# Nanobody design against a bacterial antitoxin SocA-like Panacea domain-containing protein

Target sequence, possibly one domain of the protein: MEKINSYDYKATDIANWFLCHIDRDAGDSITHLKLQKLLYYAQAWCIVLSGKSLFEDDFEAWSHGPVLPGIYHDYKHFGFEALPSCDCINNIEEEVENILDEVRRVYGEKSAKYLEELTHHEAPWIEARNGLPLEVRCSNIISKENMLRFYSEMLQENEG

Starting nanobody (VHH): QLQLVESGGGLVQPGGSLRLSCAASGFTFSKAFMAWVRQPHGKGLEYIATIGFDSGNSWYSDSVKGRFTISRDNAKNTLYLQMNSLKPEDTAMYYCARLTLSYSHYLYAYKGQGTQVTVSS

Co-folded model of the target and the binder:
Amino acid sequence: MEKINSYDYKATDIANWFLCHIDRDAGDSITHLKLQKLLYYAQAWCIVLSGKSLFEDDFEAWSHGPVLPGIYHDYKHFGFEALPSCDCINNIEEEVENILDEVRRVYGEKSAKYLEELTHHEAPWIEARNGLPLEVRCSNIISKENMLRFYSEMLQENEG
Amino acid sequence: QLQLVESGGGLVQPGGSLRLSCAASGFTFSKAFMAWVRQPHGKGLEYIATIGFDSGNSWYSDSVKGRFTISRDNAKNTLYLQMNSLKPEDTAMYYCARLTLSYSHYLYAYKGQGTQVTVSS
């Protein structure tokens, strides 16, 4: 029943792209919580810029922001530790890779806590919470359609 | 020096058609995400169509879906909007825009001067 079509990527392919493309020599690192937020914004901006989602998987509106449960299962054992590097497998189309580069540039230096707080103030997460208090757990789906609507309306004019 | 120059606007009756063009220069057009946005008089900008630089991927707002078609010619550095079945509600200034994601996580639209489309009897 998806109204928004998807690329054929797996969420793990996109996760590995981020883990491969951080600047570890400059001291940058990615924790599990930060990876989830990078994946969320990558999905959001891919939908807005290309009209397609990266993957079919849906984010859930957890207390600490949007989470992919499958990625959570894969990485939860690292706790709060920086995630390890992985081999770069280049199976990502150039157009999508440009979107991922922009997401890395914009969000990659921000803390996981900063990104969590950002999502808490944005309609896609808020509406999926459906009035639940922050501390109440849920598995409510963050709609791809709400992501498109909200992030496409974040248009800001440049000088010119 | 980045420039976007829109053309092809005008006065048209309801049900009519127009084709807008946008000449781009000062950046690598073939690697840029591009959009059409419009601004009805006295109202905010409405984001209506987006196209990736591999012209096979585009999306449309619900207000224009099925009636408008975005396209691009990378060899001519030109963006197009074919507008069919025009309605009075489509009356607006239409802008060609280059999209980037800002450091502050906003979608920035660098837009040209626009071309007026007026749909009226």

The target site combines an acidic patch at Glu94 and Glu95, a largely hydrophobic helical surface around Trp45, Leu49 and Val106, and accessible backbone from Met154 to Asn158. The starting binder meets the first with Lys31 and Phe53, the second with Phe33 and Leu101, and the third with Leu107 and Ala109.

All structures and binding outcomes here come from computation, and none is measured. Numbering runs sequentially along each chain, not by an antibody scheme. Every swap is in the binder, and the baseline is the best design so far.

## 1. p.Asp54Ser/p.Tyr106Arg/p.Tyr108Leu

For p.Asp54Ser/p.Tyr106Arg/p.Tyr108Leu, binding to the target probably improves. Binder Asp54 puts a negative charge beside target Glu95, whereas Ser54 forms a backbone hydrogen bond with it. Binder Arg106 keeps target Met154 but loses Gln156, which binder Leu108 touches without the tyrosine's hydrogen bond. Relief of repulsion is a plausible cause, though no swap is isolated. All three enter the baseline.

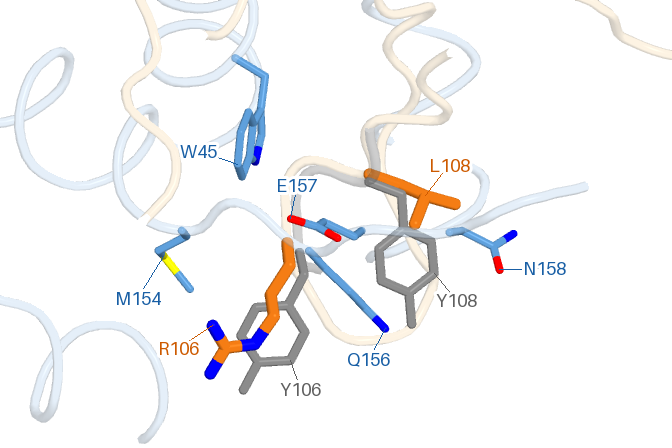
Swaps p.Tyr108Leu and p.Tyr106Arg near target Met154 and Gln156, with old side chains gray, new ones orange and target residues blue. Here and below, any dashes link polar atoms that lie close in one sampled model; only those that persist from model to model count as bonds in the text.

## 2. p.Leu101Tyr/p.Leu107Tyr

With p.Leu101Tyr/p.Leu107Tyr, predicted binding suffers badly. In the baseline, both leucines rest against target Trp45, and binder Leu101 also meets target Glu102, Val103 and Val106. The candidate cannot be placed reliably, so its contacts are unknown. Tyrosine may be too bulky or polar at either position.

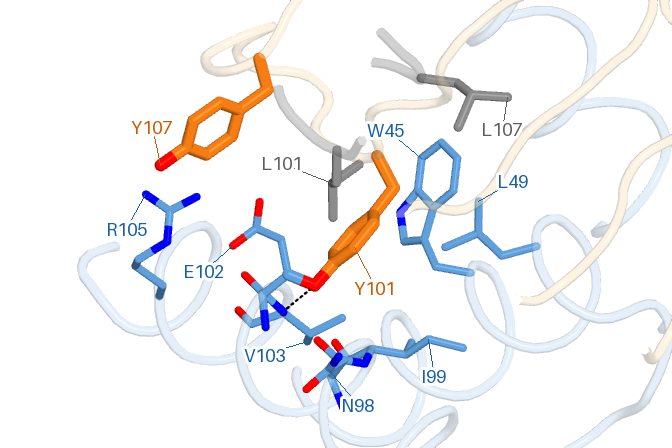
Swaps p.Leu101Tyr and p.Leu107Tyr with target Trp45, Leu49 and Val103.

## 3. p.Phe33Leu/p.Gly52Val/p.His105Tyr

Against the baseline, the modelled hold of p.Phe33Leu/p.Gly52Val/p.His105Tyr is far looser. Beforehand, binder Phe33 covers target Leu49 and Ile99, binder Gly52 grazes target Glu95, and binder His105 lies against target Tyr107 and Leu118. No dependable complex emerges afterwards. A lost ring at binder position 33, or crowding at the other two, could be responsible.

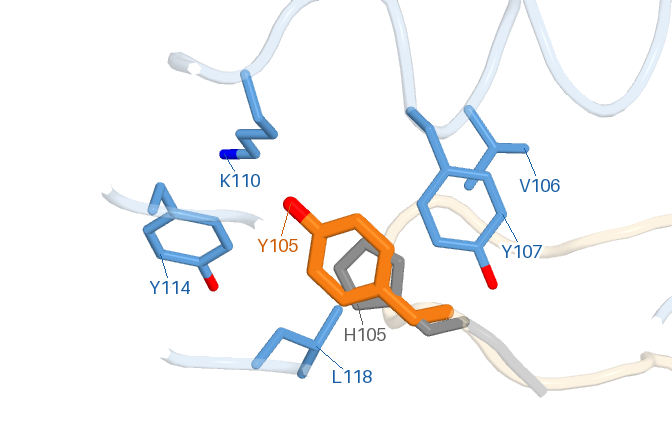
Swap p.His105Tyr among target Tyr107, Tyr114 and Leu118.

## 4. p.Leu101Trp/p.Arg106Thr/p.Tyr110His

For p.Leu101Trp/p.Arg106Thr/p.Tyr110His, binding probably deteriorates sharply. The baseline's Arg106 and Tyr110 touch target Met154 and Asn158 respectively, while the candidate's placement is uncertain. As in candidate 2, a large aromatic replaces binder Leu101, hinting at limited room beside target Trp45.

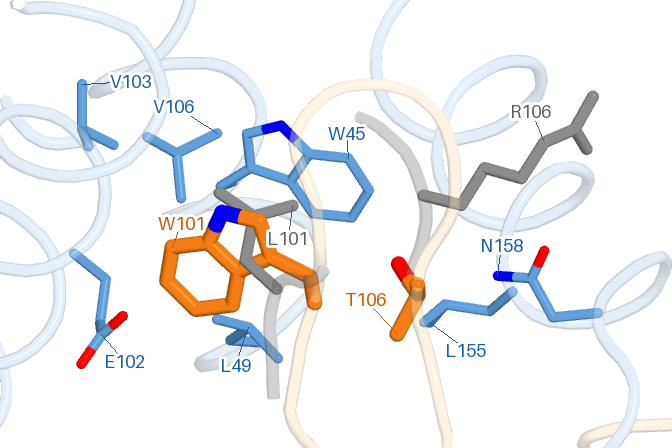
Swaps p.Leu101Trp and p.Arg106Thr with target Trp45, Val106 and Leu155.

## 5. p.Phe53Leu/p.His105Pro/p.Leu108Glu

With p.Phe53Leu/p.His105Pro/p.Leu108Glu, predicted binding suffers. Binder Leu53 keeps the backbone hydrogen bond to target Glu95 but no longer reaches Glu94. Binder Pro105 retains target Leu118 and picks up Glu122, Phe150 and Tyr151, giving up Tyr107 and a hydrogen bond to Tyr114. Binder position 108 shifts from target Gln156 to Leu155. The new packing apparently fails to repay the losses.

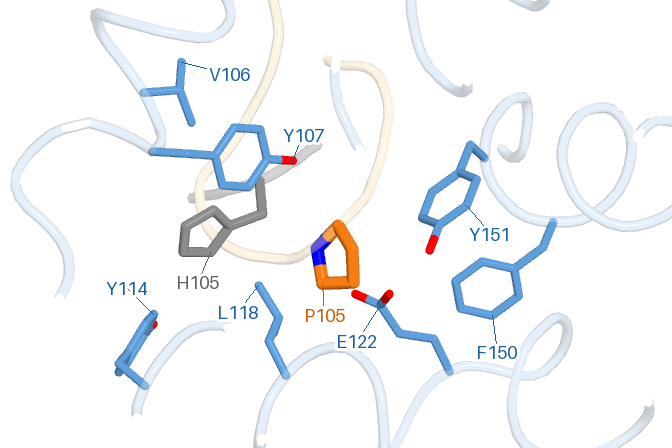
Swap p.His105Pro with target Tyr107, Leu118, Phe150 and Tyr151.

## 6. p.Phe53Arg/p.His105Gly/p.Leu108Gln

Relative to the baseline, p.Phe53Arg/p.His105Gly/p.Leu108Gln has a much looser computed hold. Arginine might seem suited to the acidic patch, yet binder Arg53 hydrogen-bonds to target Asn98 and leaves Glu94 and Glu95. Binder Lys31 also loses its salt bridge to target Glu94. Binder Gly105 and Gln108 only skim the target where their predecessors pack against it, which probably adds to the cost.

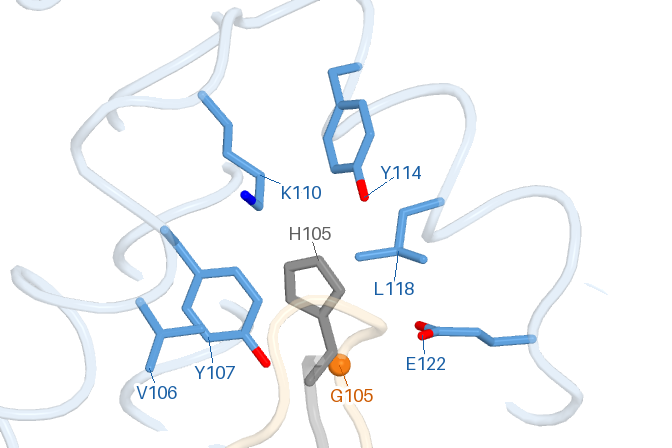
Swap p.His105Gly with target Tyr107, Leu118 and Glu122.

## 7. p.Phe33Asp/p.Gly52His/p.Phe53Ile

For p.Phe33Asp/p.Gly52His/p.Phe53Ile, binding probably deteriorates severely. Both binder phenylalanines lie against target Glu95 in the baseline, and the candidate has no trustworthy bound arrangement. Besides removing both rings, the swaps would put a carboxylate near target Glu95 and the hydrophobic Leu49 and Ile99, a likely mismatch.

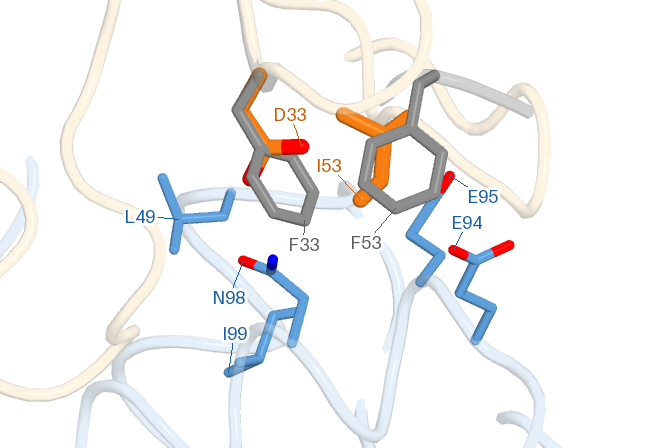
Swaps p.Phe53Ile and p.Phe33Asp laid onto the earlier design's pose, beside target Leu49, Glu95 and Ile99.

## 8. p.Phe33Tyr/p.Tyr103Ser

With p.Phe33Tyr/p.Tyr103Ser, predicted binding improves. Binder Tyr33 preserves the ring's packing against target Leu49, Glu95 and Ile99. It drops target Asn98 but hydrogen-bonds to the Glu95 backbone, presumably through its hydroxyl. Binder Ser103, like the tyrosine before it, only brushes target Arg105 and Val106. Nearby, binder His105 gains contact with target Tyr41 and a hydrogen bond to target Tyr107. Both swaps are carried forward.

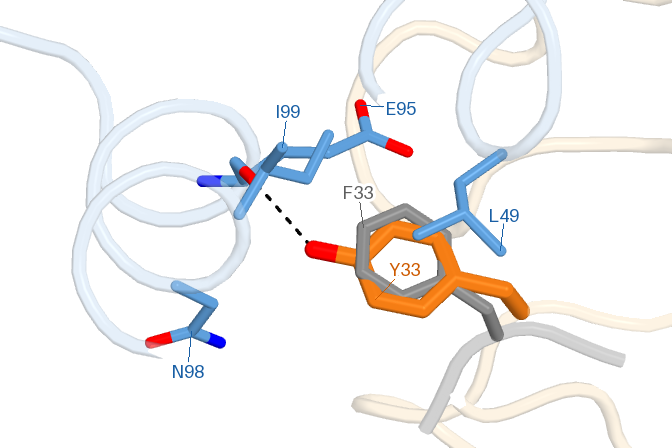
Swap p.Phe33Tyr with target Leu49, Glu95, Asn98 and Ile99.

## 9. p.Ser103Tyr

Judged against the new baseline, the reversal p.Ser103Tyr has a looser predicted hold. The restored tyrosine packs against target Arg105, but binder Leu101 loses target Glu102, and binder His105 loses its newly gained contacts. This lone swap shows that serine is favored in this background, perhaps because a small residue lets its loop neighbors settle.

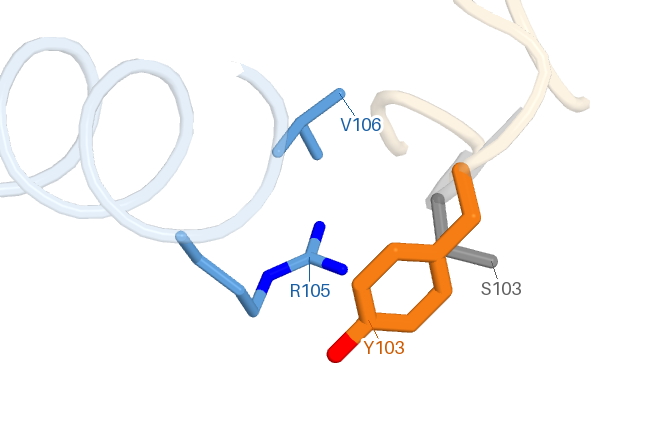
Swap p.Ser103Tyr beside target Arg105 and Val106.

## 10. p.Asn57Asp/p.Leu101Trp/p.His105Val

For p.Asn57Asp/p.Leu101Trp/p.His105Val, binding probably deteriorates greatly. The modelled complex is too uncertain to read. Valine's side chain cannot reproduce the hydrogen bonds from binder His105 to target Tyr107 and Glu122, and tryptophan may again crowd binder position 101. The effect of an acid at binder position 57, next to target Lys52, cannot be separated out.

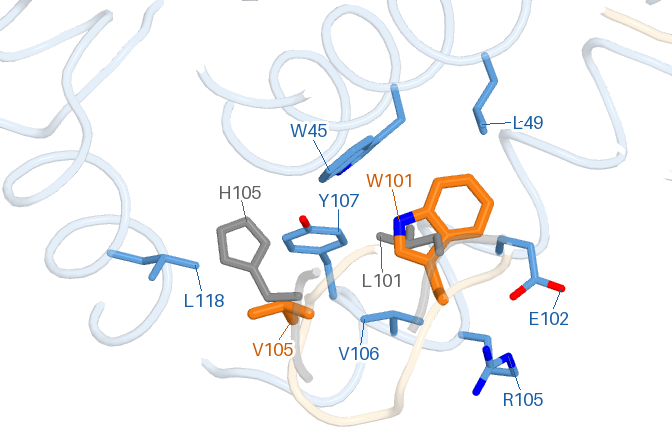
Swaps p.His105Val and p.Leu101Trp with target Trp45, Tyr107 and Leu118.

## 11. p.Asn57Ile/p.Ser58Arg/p.Arg106Ile

With p.Asn57Ile/p.Ser58Arg/p.Arg106Ile, expected binding suffers heavily. In the baseline, binder Asn57 touches target Lys52, binder Ser58 grazes target Ser50, and binder Arg106 hydrogen-bonds to the backbone of target Met154. Isoleucine may suit these polar positions poorly, but without a credible placement the cause stays open.

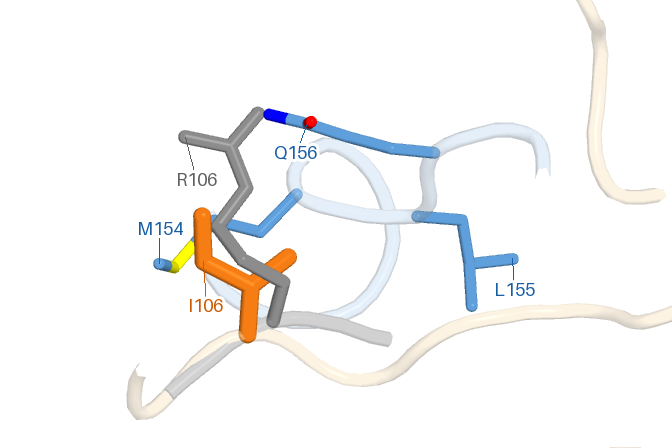
Swap p.Arg106Ile with target Met154, Leu155 and Gln156.

## 12. p.Asn57Leu

Compared with the baseline, p.Asn57Leu has a looser modelled hold. Either side chain rests against target Lys52, and binder Lys65 even gains a salt bridge to target Glu2, so the contacts do not explain the result. Since leucine is similar in size, asparagine's polarity may be what matters.

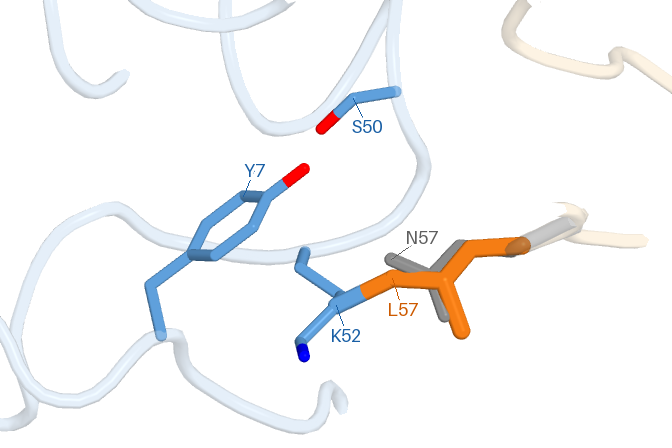
Swap p.Asn57Leu with target Tyr7, Ser50 and Lys52.

## 13. p.Tyr33Leu/p.Phe53Asn

For p.Tyr33Leu/p.Phe53Asn, binding probably deteriorates steeply. Binder Leu33 hardly reaches target Leu49, Glu95 and Ile99, and lacks the tyrosine's hydrogen bond. Binder Asn53 keeps the backbone bond to target Glu95 but none of the ring's packing. The salt bridge from binder Lys31 to target Glu94 also goes. Together, the two rings appear to seat this side of the interface.

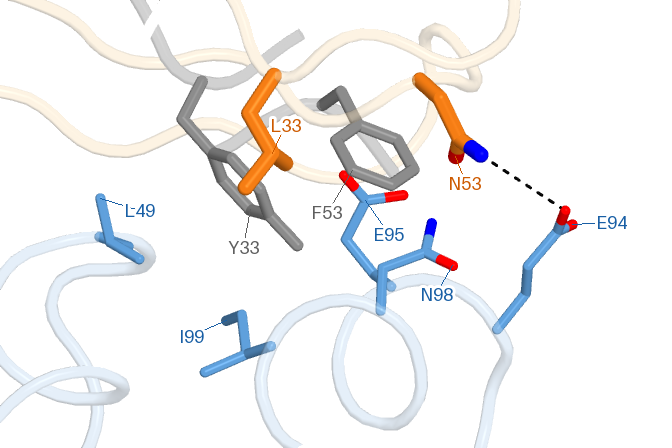
Swaps p.Tyr33Leu and p.Phe53Asn with target Leu49, Glu94, Glu95 and Ile99.

## 14. p.Trp59Leu

With p.Trp59Leu, predicted binding improves. Binder Trp59 contacts only target Leu148, whereas the smaller leucine also meets target Glu2, Ile47 and Gly51. A hydrogen bond to the backbone of target Val48 passes from binder Tyr47 to binder Thr50. Leucine may allow a closer fit while remaining hydrophobic. The swap joins the baseline.

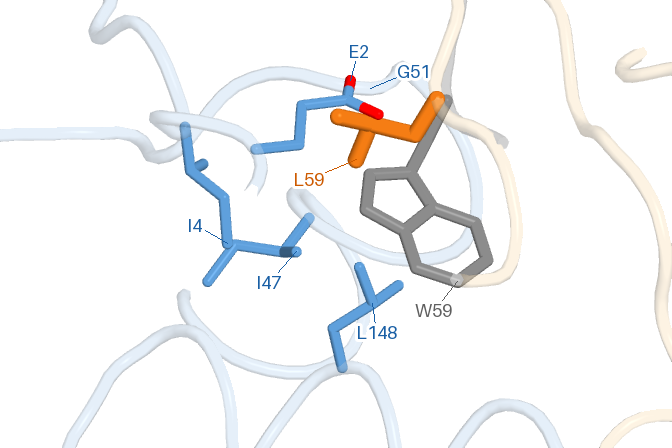
Swap p.Trp59Leu with target Glu2, Ile47, Gly51 and Leu148.

## 15. p.Thr50Ser/p.Phe53Val/p.Ser55Thr

Against the baseline, the computed hold of p.Thr50Ser/p.Phe53Val/p.Ser55Thr is far looser. Binder Ser50 loses the hydrogen bond to target Val48. The binder's Phe53 and Ser55 both hydrogen-bond to target Glu95, but Val53 scarcely touches it and Thr55 makes no lasting target contact. Two swaps look conservative, yet the combination seems to unravel this polar network.

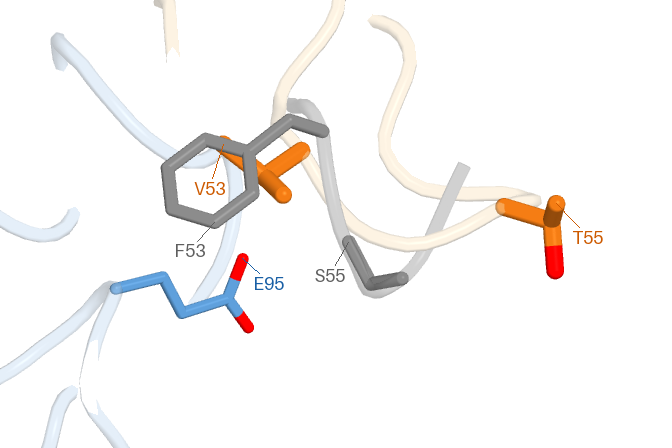
Swaps p.Ser55Thr and p.Phe53Val beside target Glu95, with the old binder laid onto the new pose.

## The resulting design

Candidate 14 is the best overall, carrying p.Phe33Tyr/p.Asp54Ser/p.Trp59Leu/p.Tyr103Ser/p.Tyr106Arg/p.Tyr108Leu. Its predicted binding is far better than the starting design's, with moderate confidence in the modelled interface.

Final sequence: QLQLVESGGGLVQPGGSLRLSCAASGFTFSKAYMAWVRQPHGKGLEYIATIGFSSGNSLYSDSVKGRFTISRDNAKNTLYLQMNSLKPEDTAMYYCARLTLSSSHRLLAYKGQGTQVTVSS

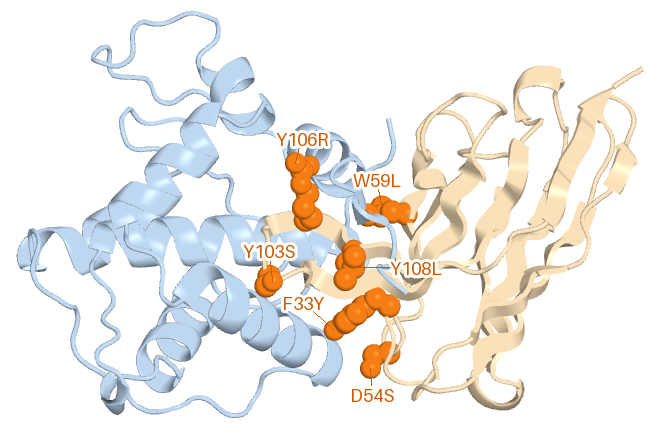
The whole final complex, with the target pale blue, the binder pale orange and side chains that differ from the start as orange spheres.

## What this target wants

Around target Glu94 and Glu95, the predictions favor binder rings at Tyr33 and Phe53, small neutral hydrogen-bonding residues at Ser54 and Ser55, and a salt bridge from Lys31. Against target Trp45, they favor keeping binder Leu101 and Leu107, with binder His105 supplying packing and hydrogen bonds nearby. Binder Leu107 and Ala109 pair their backbones with the target's Met154 to Asn158 stretch.

The clearest preferences come from single binder swaps: leucine over tryptophan at 59, serine over tyrosine at 103, and asparagine over leucine at 57. Less certainly, because the swaps come in groups, the predictions disfavor acids near target Glu95, losing the rings at binder positions 33 and 53, large aromatics at binder position 101, and replacing binder His105.